Side-chain recognition between a minibinder and CpmK

The target was the CpmK protein of Enterobacterales.

Target sequence: MKRITGILLFLFPLYSQASSENLYRHLIQQSLNSQSLCLGEKQWPVSIRMGSDRWINAKMEALVDAGLLISHVKAGRKDWVLTPYGQASFRKHHDFCYGTMRVRNIQAISTDNAGLTDVIFTYYIHALPDWARHPSVRVANTDLDNLVMGIDSVRYQALFRTDSQGAIRLINEPEQLDLLY

Starting minibinder, 92 residues: MSASERLYRRYNRGFLALARRLERRGVPYAERIAFHEALKASMQADFDALRRDLIARGDPDFDEKLFDRRVIALEHDIEQEIERLRRALAAQ

Structure prediction before any mutation:
Amino acid sequence: MKRITGILLFLFPLYSQASSENLYRHLIQQSLNSQSLCLGEKQWPVSIRMGSDRWINAKMEALVDAGLLISHVKAGRKDWVLTPYGQASFRKHHDFCYGTMRVRNIQAISTDNAGLTDVIFTYYIHALPDWARHPSVRVANTDLDNLVMGIDSVRYQALFRTDSQGAIRLINEPEQLDLLY
Amino acid sequence: MSASERLYRRYNRGFLALARRLERRGVPYAERIAFHEALKASMQADFDALRRDLIARGDPDFDEKLFDRRVIALEHDIEQEIERLRRALAAQ
């Protein structure tokens, strides 16, 4: 996984100690904003020979269930094309994207003796479309399902290092804390 | 929450936790592959047993289409990790 370097030198040296939580919230949010939350379905139509791929069929049929696609069978092939609703949903990003993670609550901030700061937070998803809540779509898209199920409950961890000049750097992408136990 | 959903979430969480733990402990790729193959086999067996139970009980909430899609999704995720590890092993 690529290391995220989110060093921001804030020119407001009068940041109060009471606003340090706001600084961590801002830095975490910058990292989350850079994460693309999309299904990765970029090319249409999708076409396979009937019965040739259980996974592709299951994935595409989930989007049919949500009204984004319609299927056609012709000459032993199954094709999926965008519906008008699917096209409207696809057009903005040339993909089916389902919003942005946003920091809800910072539950803990702690710094160890080595200057490593550990920030624990919960999240929500901003601009989550209705199709992304559809049970069929969630089952076929495990990453989406995990994110939706974890709204306001699953804790994430962001790790920061402070250098000798006081610059604070996010060490890696925030990751789900509950997978560490 | 249905029994099939509970089993799906247990295996999904278990898969992610296993992958994370093997990475943190620096487990050799060949051993990681073996753990994931065992996880896939365990998952398949548990879902087969649950299907038989739900059918035998005539569970009115049993949605076989959604059940099958849960199994397909878990199999795919585990198989993708196994393939990633095989490529990494071959590159050593």
């Amino acid at each position: 996984m690529k290391r995220i370097t989110g060093i921001l030198l804030f020119l407001f040296p009068l940041y109060s100690q009471a606003s340090s939580e706001n600084l961590y919230r801002h830095l975490i949010q910058q990292s989350l904003n850079s994460q693309s939350l999309c299904l990765g379905e970029k090319q249409w139509p999708v076409s396979i020979r009937m019965g040739s791929d259980r996974w592709i069929n299951a994935k595409m049929e989930a989007l049919v269930d949500a009204g984004l696609l319609i299927s056609h069978v012709k000459a032993g092939r199954k094709d999926w094309v965008l519906t008008p609703y699917g096209q409207a949903s696809f057009r903005k990003h040339h993909d089916f994207c389902y919003g942005t993670m946003r920091v809800r609550n910072i539950q803990a901030i702690s710094t160890d003796n080595a200057g490593l700061t550990d920030v624990i937070f919960t999240y929500y998803i901003h601009a989550l479309p209705d199709w992304a809540r559809h049970p069929s779509v969630r089952v076929a898209n495990t990453d989406l399902d995990n994110l939706v199920m974890g709204i306001d409950s699953v804790r994430y961890q962001a790790l920061f290092r402070t250098d000798s000049q006081g610059a604070i750097r996010l060490i890696n992408e925030p990751e789900q804390l509950d997978l560490l136990y | 929450m249905s029994a099939s959903e509970r089993l799906y979430r247990r295996y999904n969480r278990g898969f992610l936790a296993l992958a994370r733990r093997l990475e943190r402990r620096g487990v050799p790729y060949a051993e990681r592959i073996a753990f994931h193959e065992a996880l896939k086999a365990s998952m398949q067996a548990d879902f087969d047993a649950l299907r038989r139970d739900l059918i035998a009980r005539g569970d009115p909430d049993f949605d076989e289409k959604l059940f099958d899609r849960r199994v397909i999704a878990l199999e795919h995720d585990i198989e993708q990790e196994i393939e990633r590890l095989r490529r990494a092993l071959a590159a050593q």

Every structure and every effect on binding described here was computed, not measured.

With the first substitution, N12E, affinity for the target was predicted to decrease. Asn12, in the binder's first helix, had hydrogen-bonded to target Asn146. Glutamate lost that bond and lay against target Thr142, close to Asp145, where repulsion between like charges probably added to the cost. The starting design remained the current lead.

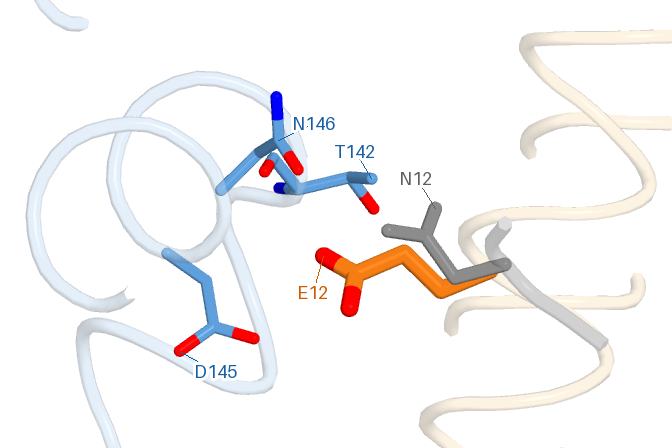
N12E beside target Thr142, Asp145 and Asn146, with the old side chain in gray, the new one in orange and target residues in blue. The close-ups each come from a single predicted structure, whose polar contacts are dashed; the description keeps to bonds found in a majority of the models.

The next step combined R13N, R69W and A88L, and was flagged as a predicted affinity gain. In the binder's third helix, Arg69 had touched target Glu61 and formed a salt bridge with Asp65. Tryptophan spread across both, as well as Ala58, Ala62 and Ser136, suggesting that broad packing could outweigh an ion pair here. Binder position 13 exchanged a hydrogen bond to the backbone of target Asp178 for contact with Tyr181, while position 88 stayed off the interface. All three substitutions were carried forward, their separate contributions unresolved.

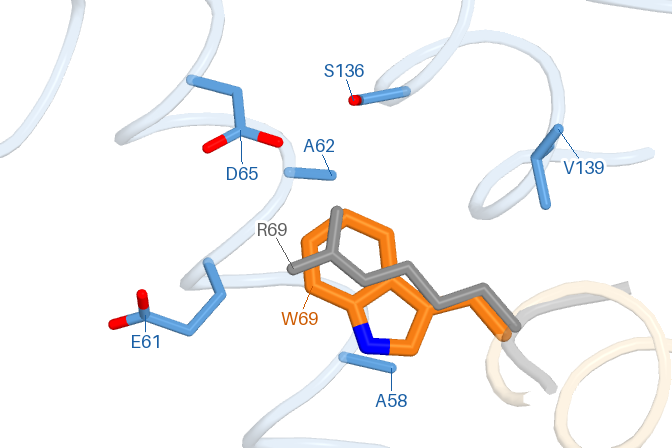
R69W with target Ala58, Glu61, Ala62, Asp65, Ser136 and Val139.

For N13T, the direction of predicted binding was downward. Threonine touched target Leu179 and Leu180 in addition to Tyr181, which asparagine had already reached, so the contacts did not explain the loss. The binder kept Asn13.

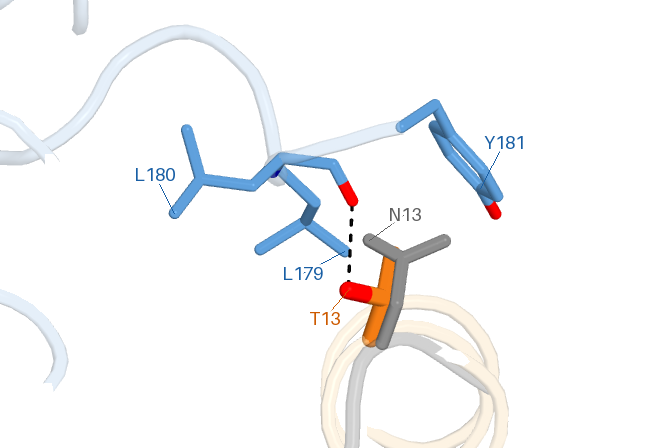
N13T with target Leu179, Leu180 and Tyr181.

E75M entered as a predicted improvement on the current lead. It removed a salt bridge from the third helix to target Arg54, and methionine found no lasting partner, although binder Ala73 gained contact with target Ala140. An exposed ion pair can be worth little once the cost of shedding water is paid, but the cause of the gain remained uncertain. The substitution was retained.

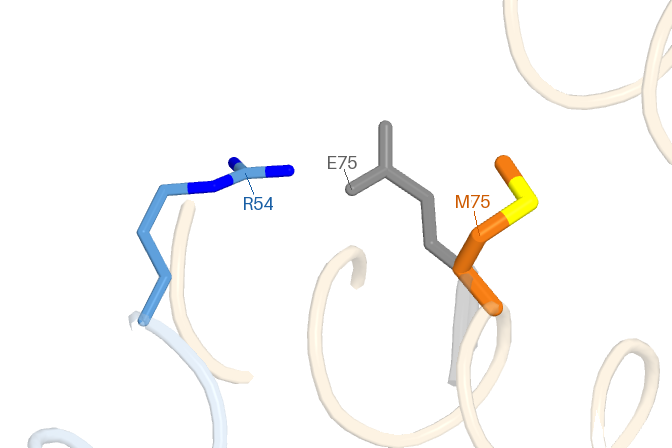
E75M with target Arg54.

When R9S, L66V and W69L were made together, affinity was expected to fall sharply, and the binder could not be placed reliably on the target. Binder Arg9 had paired with target Asp145 and lain against Met149, binder Leu66 had met target Ser136, and Trp69 had covered the patch around target Ala58 and Ala62. Each replacement was smaller, so lost packing was a plausible cause. None was kept.

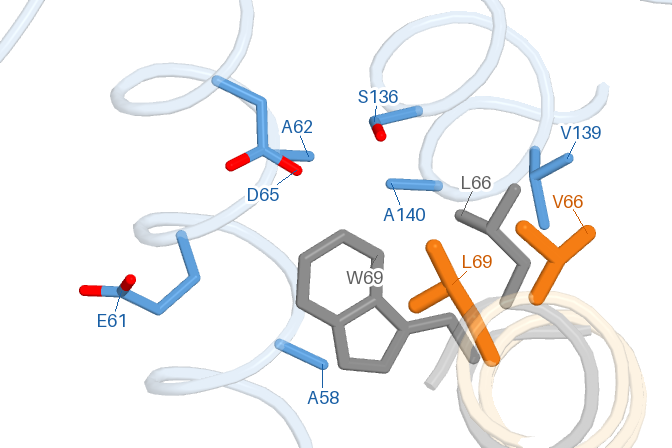
W69L and L66V with target Ala58, Glu61, Ala62, Asp65, Ser136, Val139 and Ala140.

The combination of R9Y, R32Q and W69Y raised a flag for a predicted loss of affinity. Binder Tyr9 hydrogen-bonded to target Asp145 and touched Met149, Leu180 and Tyr181. Binder Tyr69 kept much of tryptophan's footprint, but gave up target Glu61 while reaching Val139. Position 32, in the second helix, made no lasting contact. The smaller ring at 69 may have been responsible, though it was not tested alone, and the set was dropped.

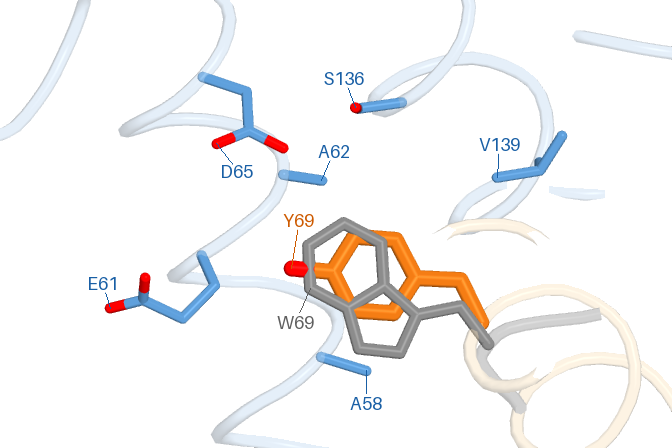
W69Y with target Ala58, Glu61, Ala62, Asp65, Ser136 and Val139.

For N13Y with W69S, modelled binding moved steeply downward. Binder Tyr13 still lay against target Leu179 and Leu180, but lacked the hydrogen bond to the Leu180 backbone that asparagine made in the current lead. Binder Ser69 only grazed target Ala58 and Val139, leaving most of that patch uncovered. Either loss could have mattered, and both substitutions were discarded.

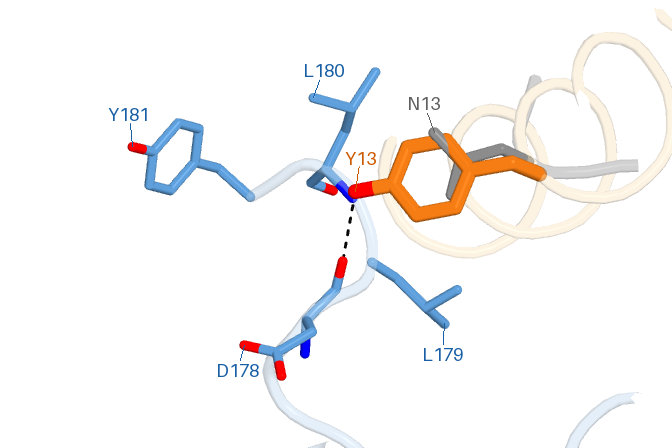
N13Y with target Asp178, Leu179, Leu180 and Tyr181.

The step pairing I72M with D77S registered as a large predicted regression from the current lead. In the third helix, Ile72 had rested against target Arg54 and Trp55, and Asp77 had hydrogen-bonded to target Thr142. A more flexible chain at 72 and a shorter one at 77 might have weakened both anchors, but no dependable bound structure emerged to show it. The pair was set aside.

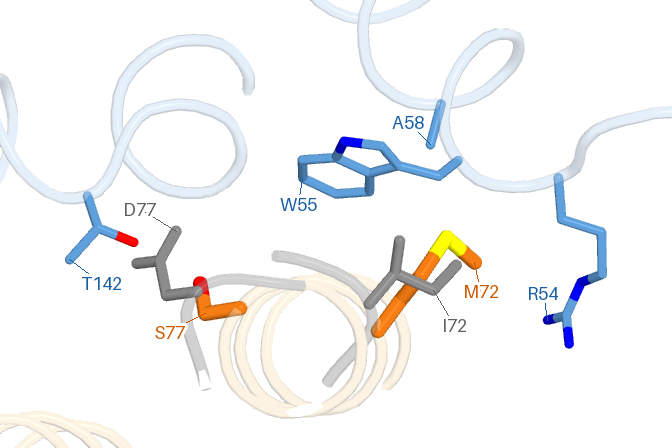
I72M and D77S with target Arg54, Trp55, Ala58 and Thr142.

With W69V alone, affinity was predicted to decrease greatly. Valine touched target Ala58, Val139 and Ala140 but no longer Glu61, Ala62 or Ser136, and binder Leu66 moved from target Ser136 to Val139. Hydrophobic character by itself seemed insufficient, probably because a short, branched side chain could not span the surface that the indole ring had covered. Trp69 stayed in the binder.

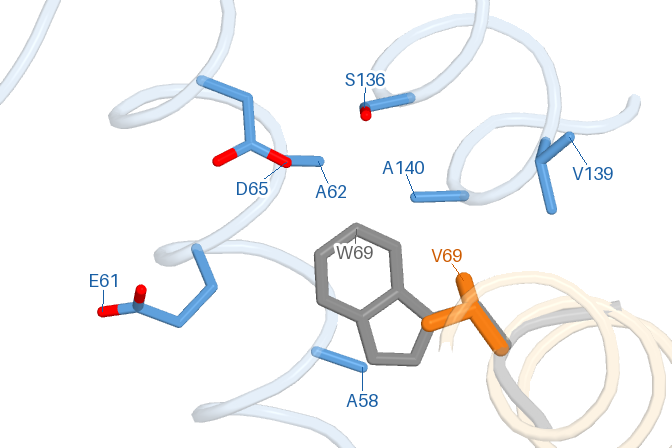
W69V with target Ala58, Glu61, Ala62, Asp65, Ser136, Val139 and Ala140.

I72Y was flagged for a large computed loss of affinity and was not adopted. The variant had no trustworthy placement on the target, so its contacts could not be read. One inference was that the surface formed by target Arg54 and Trp55 accommodated compact isoleucine better than a long, rigid phenol.

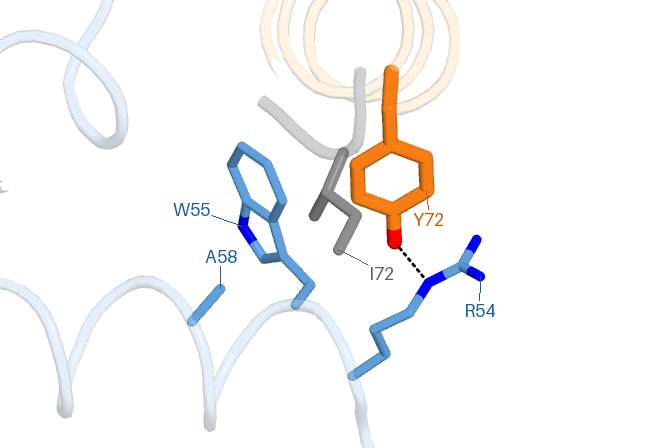
I72Y with target Arg54, Trp55 and Ala58.

For R9Y with R10P, both in the first helix, predicted binding moved upward. Binder Arg9 had formed its salt bridge with target Asp145 at the price of lying near the target's positive Arg138. Tyrosine hydrogen-bonded to Asp145 and packed against it and Met149, plausibly preserving the attraction without the repulsion. Position 10 had no lasting target contact before or after. Elsewhere, binder Arg20 gained a salt bridge with target Glu175, while binder Tyr8 and Asn13 loosened their hold on target Thr142 and Leu180, respectively. Both substitutions joined the current lead.

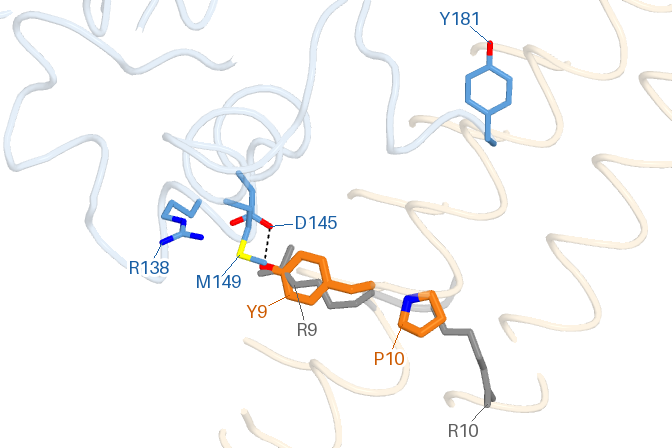
R9Y and R10P with target Arg138, Asp145, Met149 and Tyr181.

W69R, a return to the starting residue, entered as a large predicted regression. Arginine recovered the salt bridge with target Asp65 and hydrogen-bonded to Ser136, but left Ala58 and Glu61. The binder shifted, and its Tyr9 and Asn12 lost their hydrogen bonds to target Asp145 and Asn146. This single substitution suggested that tryptophan helped to seat the whole binder, and tryptophan was kept.

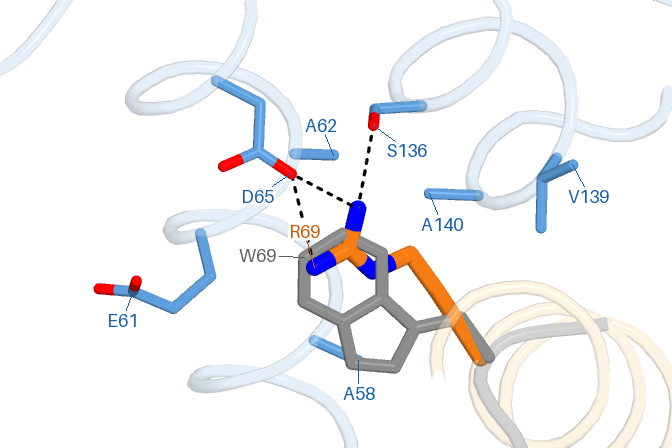
W69R with target Ala58, Glu61, Ala62, Asp65, Ser136, Val139 and Ala140.

With Y8A, N12V and L74F together, affinity was expected to decrease. Binder Val12 could not reproduce the hydrogen bond to target Asn146, and Ala8 lost tyrosine's faint contacts with target Thr142 and Asp145. Binder Phe74, like the leucine before it, merely brushed Thr142. The missing hydrogen bond echoed the first step, although its share of the loss was not isolated. The current lead stood.

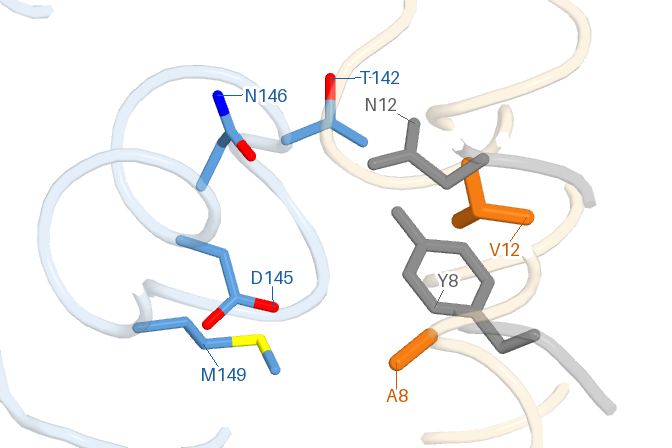
N12V and Y8A with target Thr142, Asp145, Asn146 and Met149.

P10R, F35R and D63N were together flagged as leaving predicted affinity about the same. None of these binder positions, in the first helix, the second helix and a loop, held a steady contact with the target in either form. Restoring Arg10 at no evident cost hinted that Tyr9 had supplied the earlier gain, though the accompanying substitutions left room for doubt. The set was not taken up.

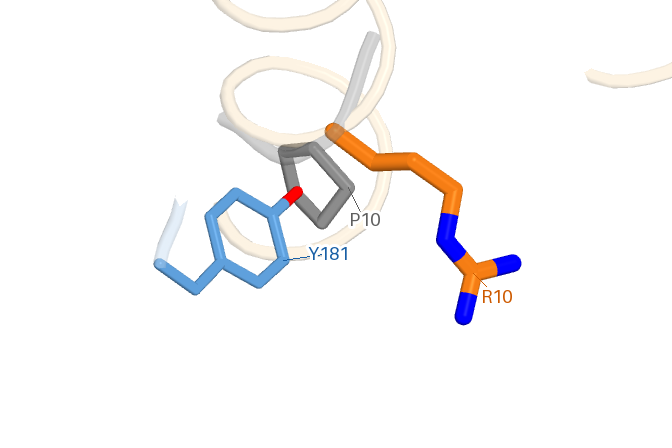
P10R with target Tyr181.

For N12Q, H76Y and D77N, the computed direction of binding was downward. The longer Gln12 only skimmed target Thr142 and Asn146, without asparagine's hydrogen bond. Binder Tyr76 lay against target Trp55 as histidine had, and binder Asn77 kept the hydrogen bond to target Thr142 but lost the packing. Side-chain length at 12 may have mattered as much as the amide group itself. None of the three was retained.

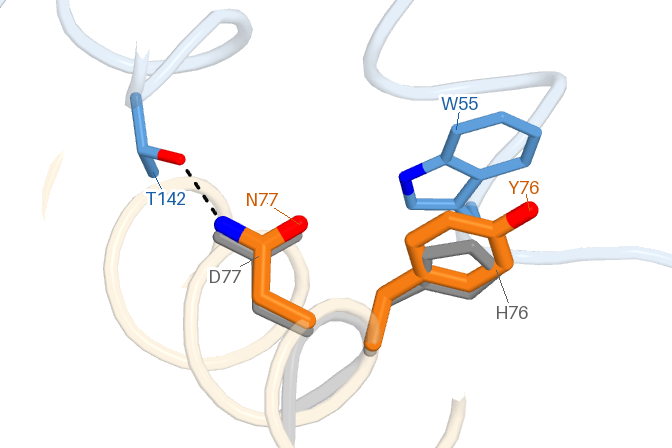
D77N and H76Y with target Trp55 and Thr142.

A17I with K65A registered as a large regression in predicted binding. Binder Ile17 gained packing against target Gln176 and Leu179, whereas Ala65 forfeited the salt bridge between the binder's lysine and target Asp65. The binder settled into a different position, losing its links from Asn12 to target Asn146 and from Arg20 to target Glu175. Added bulk, the missing charge or both could have displaced it, and the pair was rejected.

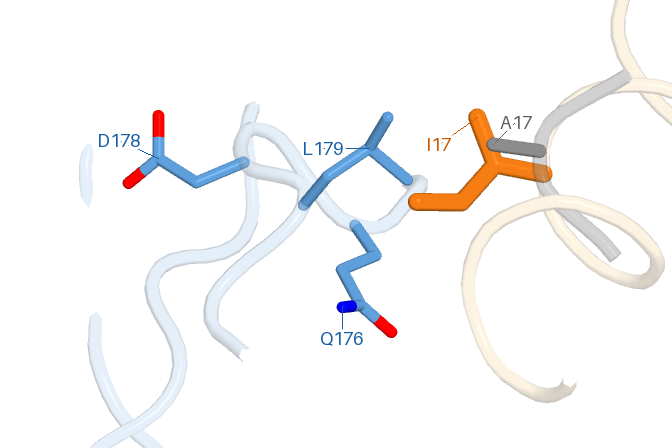
A17I with target Gln176, Asp178 and Leu179, the old binder overlaid on the new pose.

With Y8M, L16E and R20F, all in the first helix, affinity was predicted to fall steeply. Binder Arg20 had formed a salt bridge with target Glu175 and a hydrogen bond to the Gln176 backbone, while Phe20, like Met8, found no lasting partner. Binder Glu16 hydrogen-bonded to target Asn146 but brought its negative charge near Asp143, and binder Tyr9 lost hold of target Asp145. Poorer charge complementarity was a likely contributor, and the current lead was unchanged.

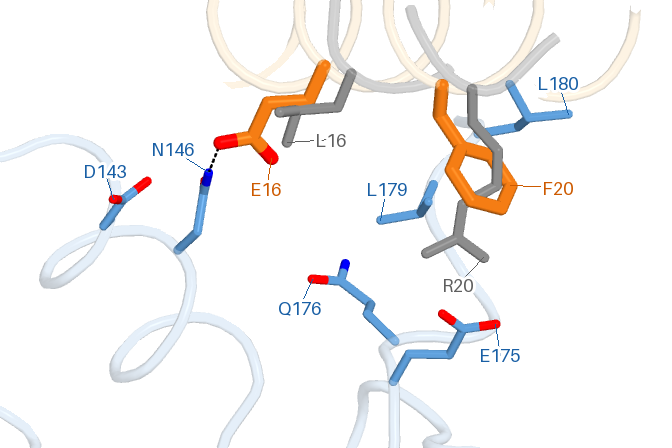
R20F and L16E with target Asp143, Asn146, Glu175, Gln176, Leu179 and Leu180.

The best design overall carried R9Y, R10P, R13N, R69W, E75M and A88L. It was predicted to bind far better than the starting design, and its interface was modelled with confidence.

Final sequence: MSASERLYYPYNNGFLALARRLERRGVPYAERIAFHEALKASMQADFDALRRDLIARGDPDFDEKLFDWRVIALMHDIEQEIERLRRLLAAQ

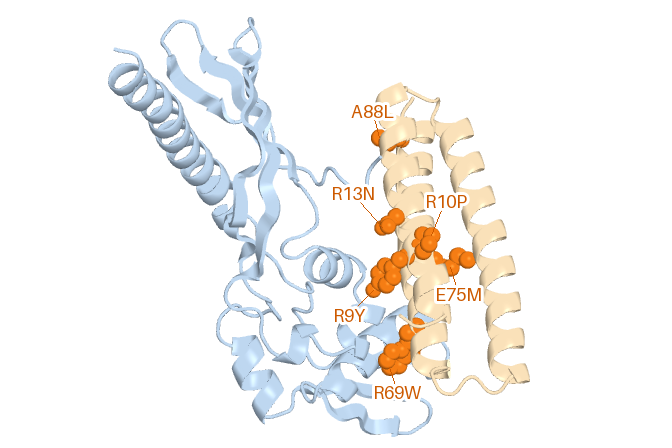
The whole final complex, with the target in pale blue, the binder in pale orange and side chains that differ from the start as orange spheres.

The predictions favored a binder that engaged CpmK through its first and third helices. On the third, the clearest preference was for tryptophan at 69, spread over target Ala58, Glu61, Ala62, Ser136 and Val139, followed by compact isoleucine at 72 against target Arg54 and Trp55. Binder Lys65, His76 and Asp77 met target Asp65, Trp55 and Thr142, respectively, although they were varied only in combinations. Binder Leu66, Arg70 and Ala73 completed the packing.

On the first helix, the favored side chains were capable of polar bonds: tyrosine at 9 for target Asp145 and Met149, asparagine at 12 for target Asn146, asparagine at 13 beside target Leu179, and arginine at 20 for target Glu175 and the Gln176 backbone. The predictions argued against smaller or charged residues at 69, tyrosine at 72, and acidic side chains near target Asp145 and, less certainly, Asp143. They did not reward every salt bridge, since those from binder positions 9, 69 and 75 were all given up in steps that improved predicted binding.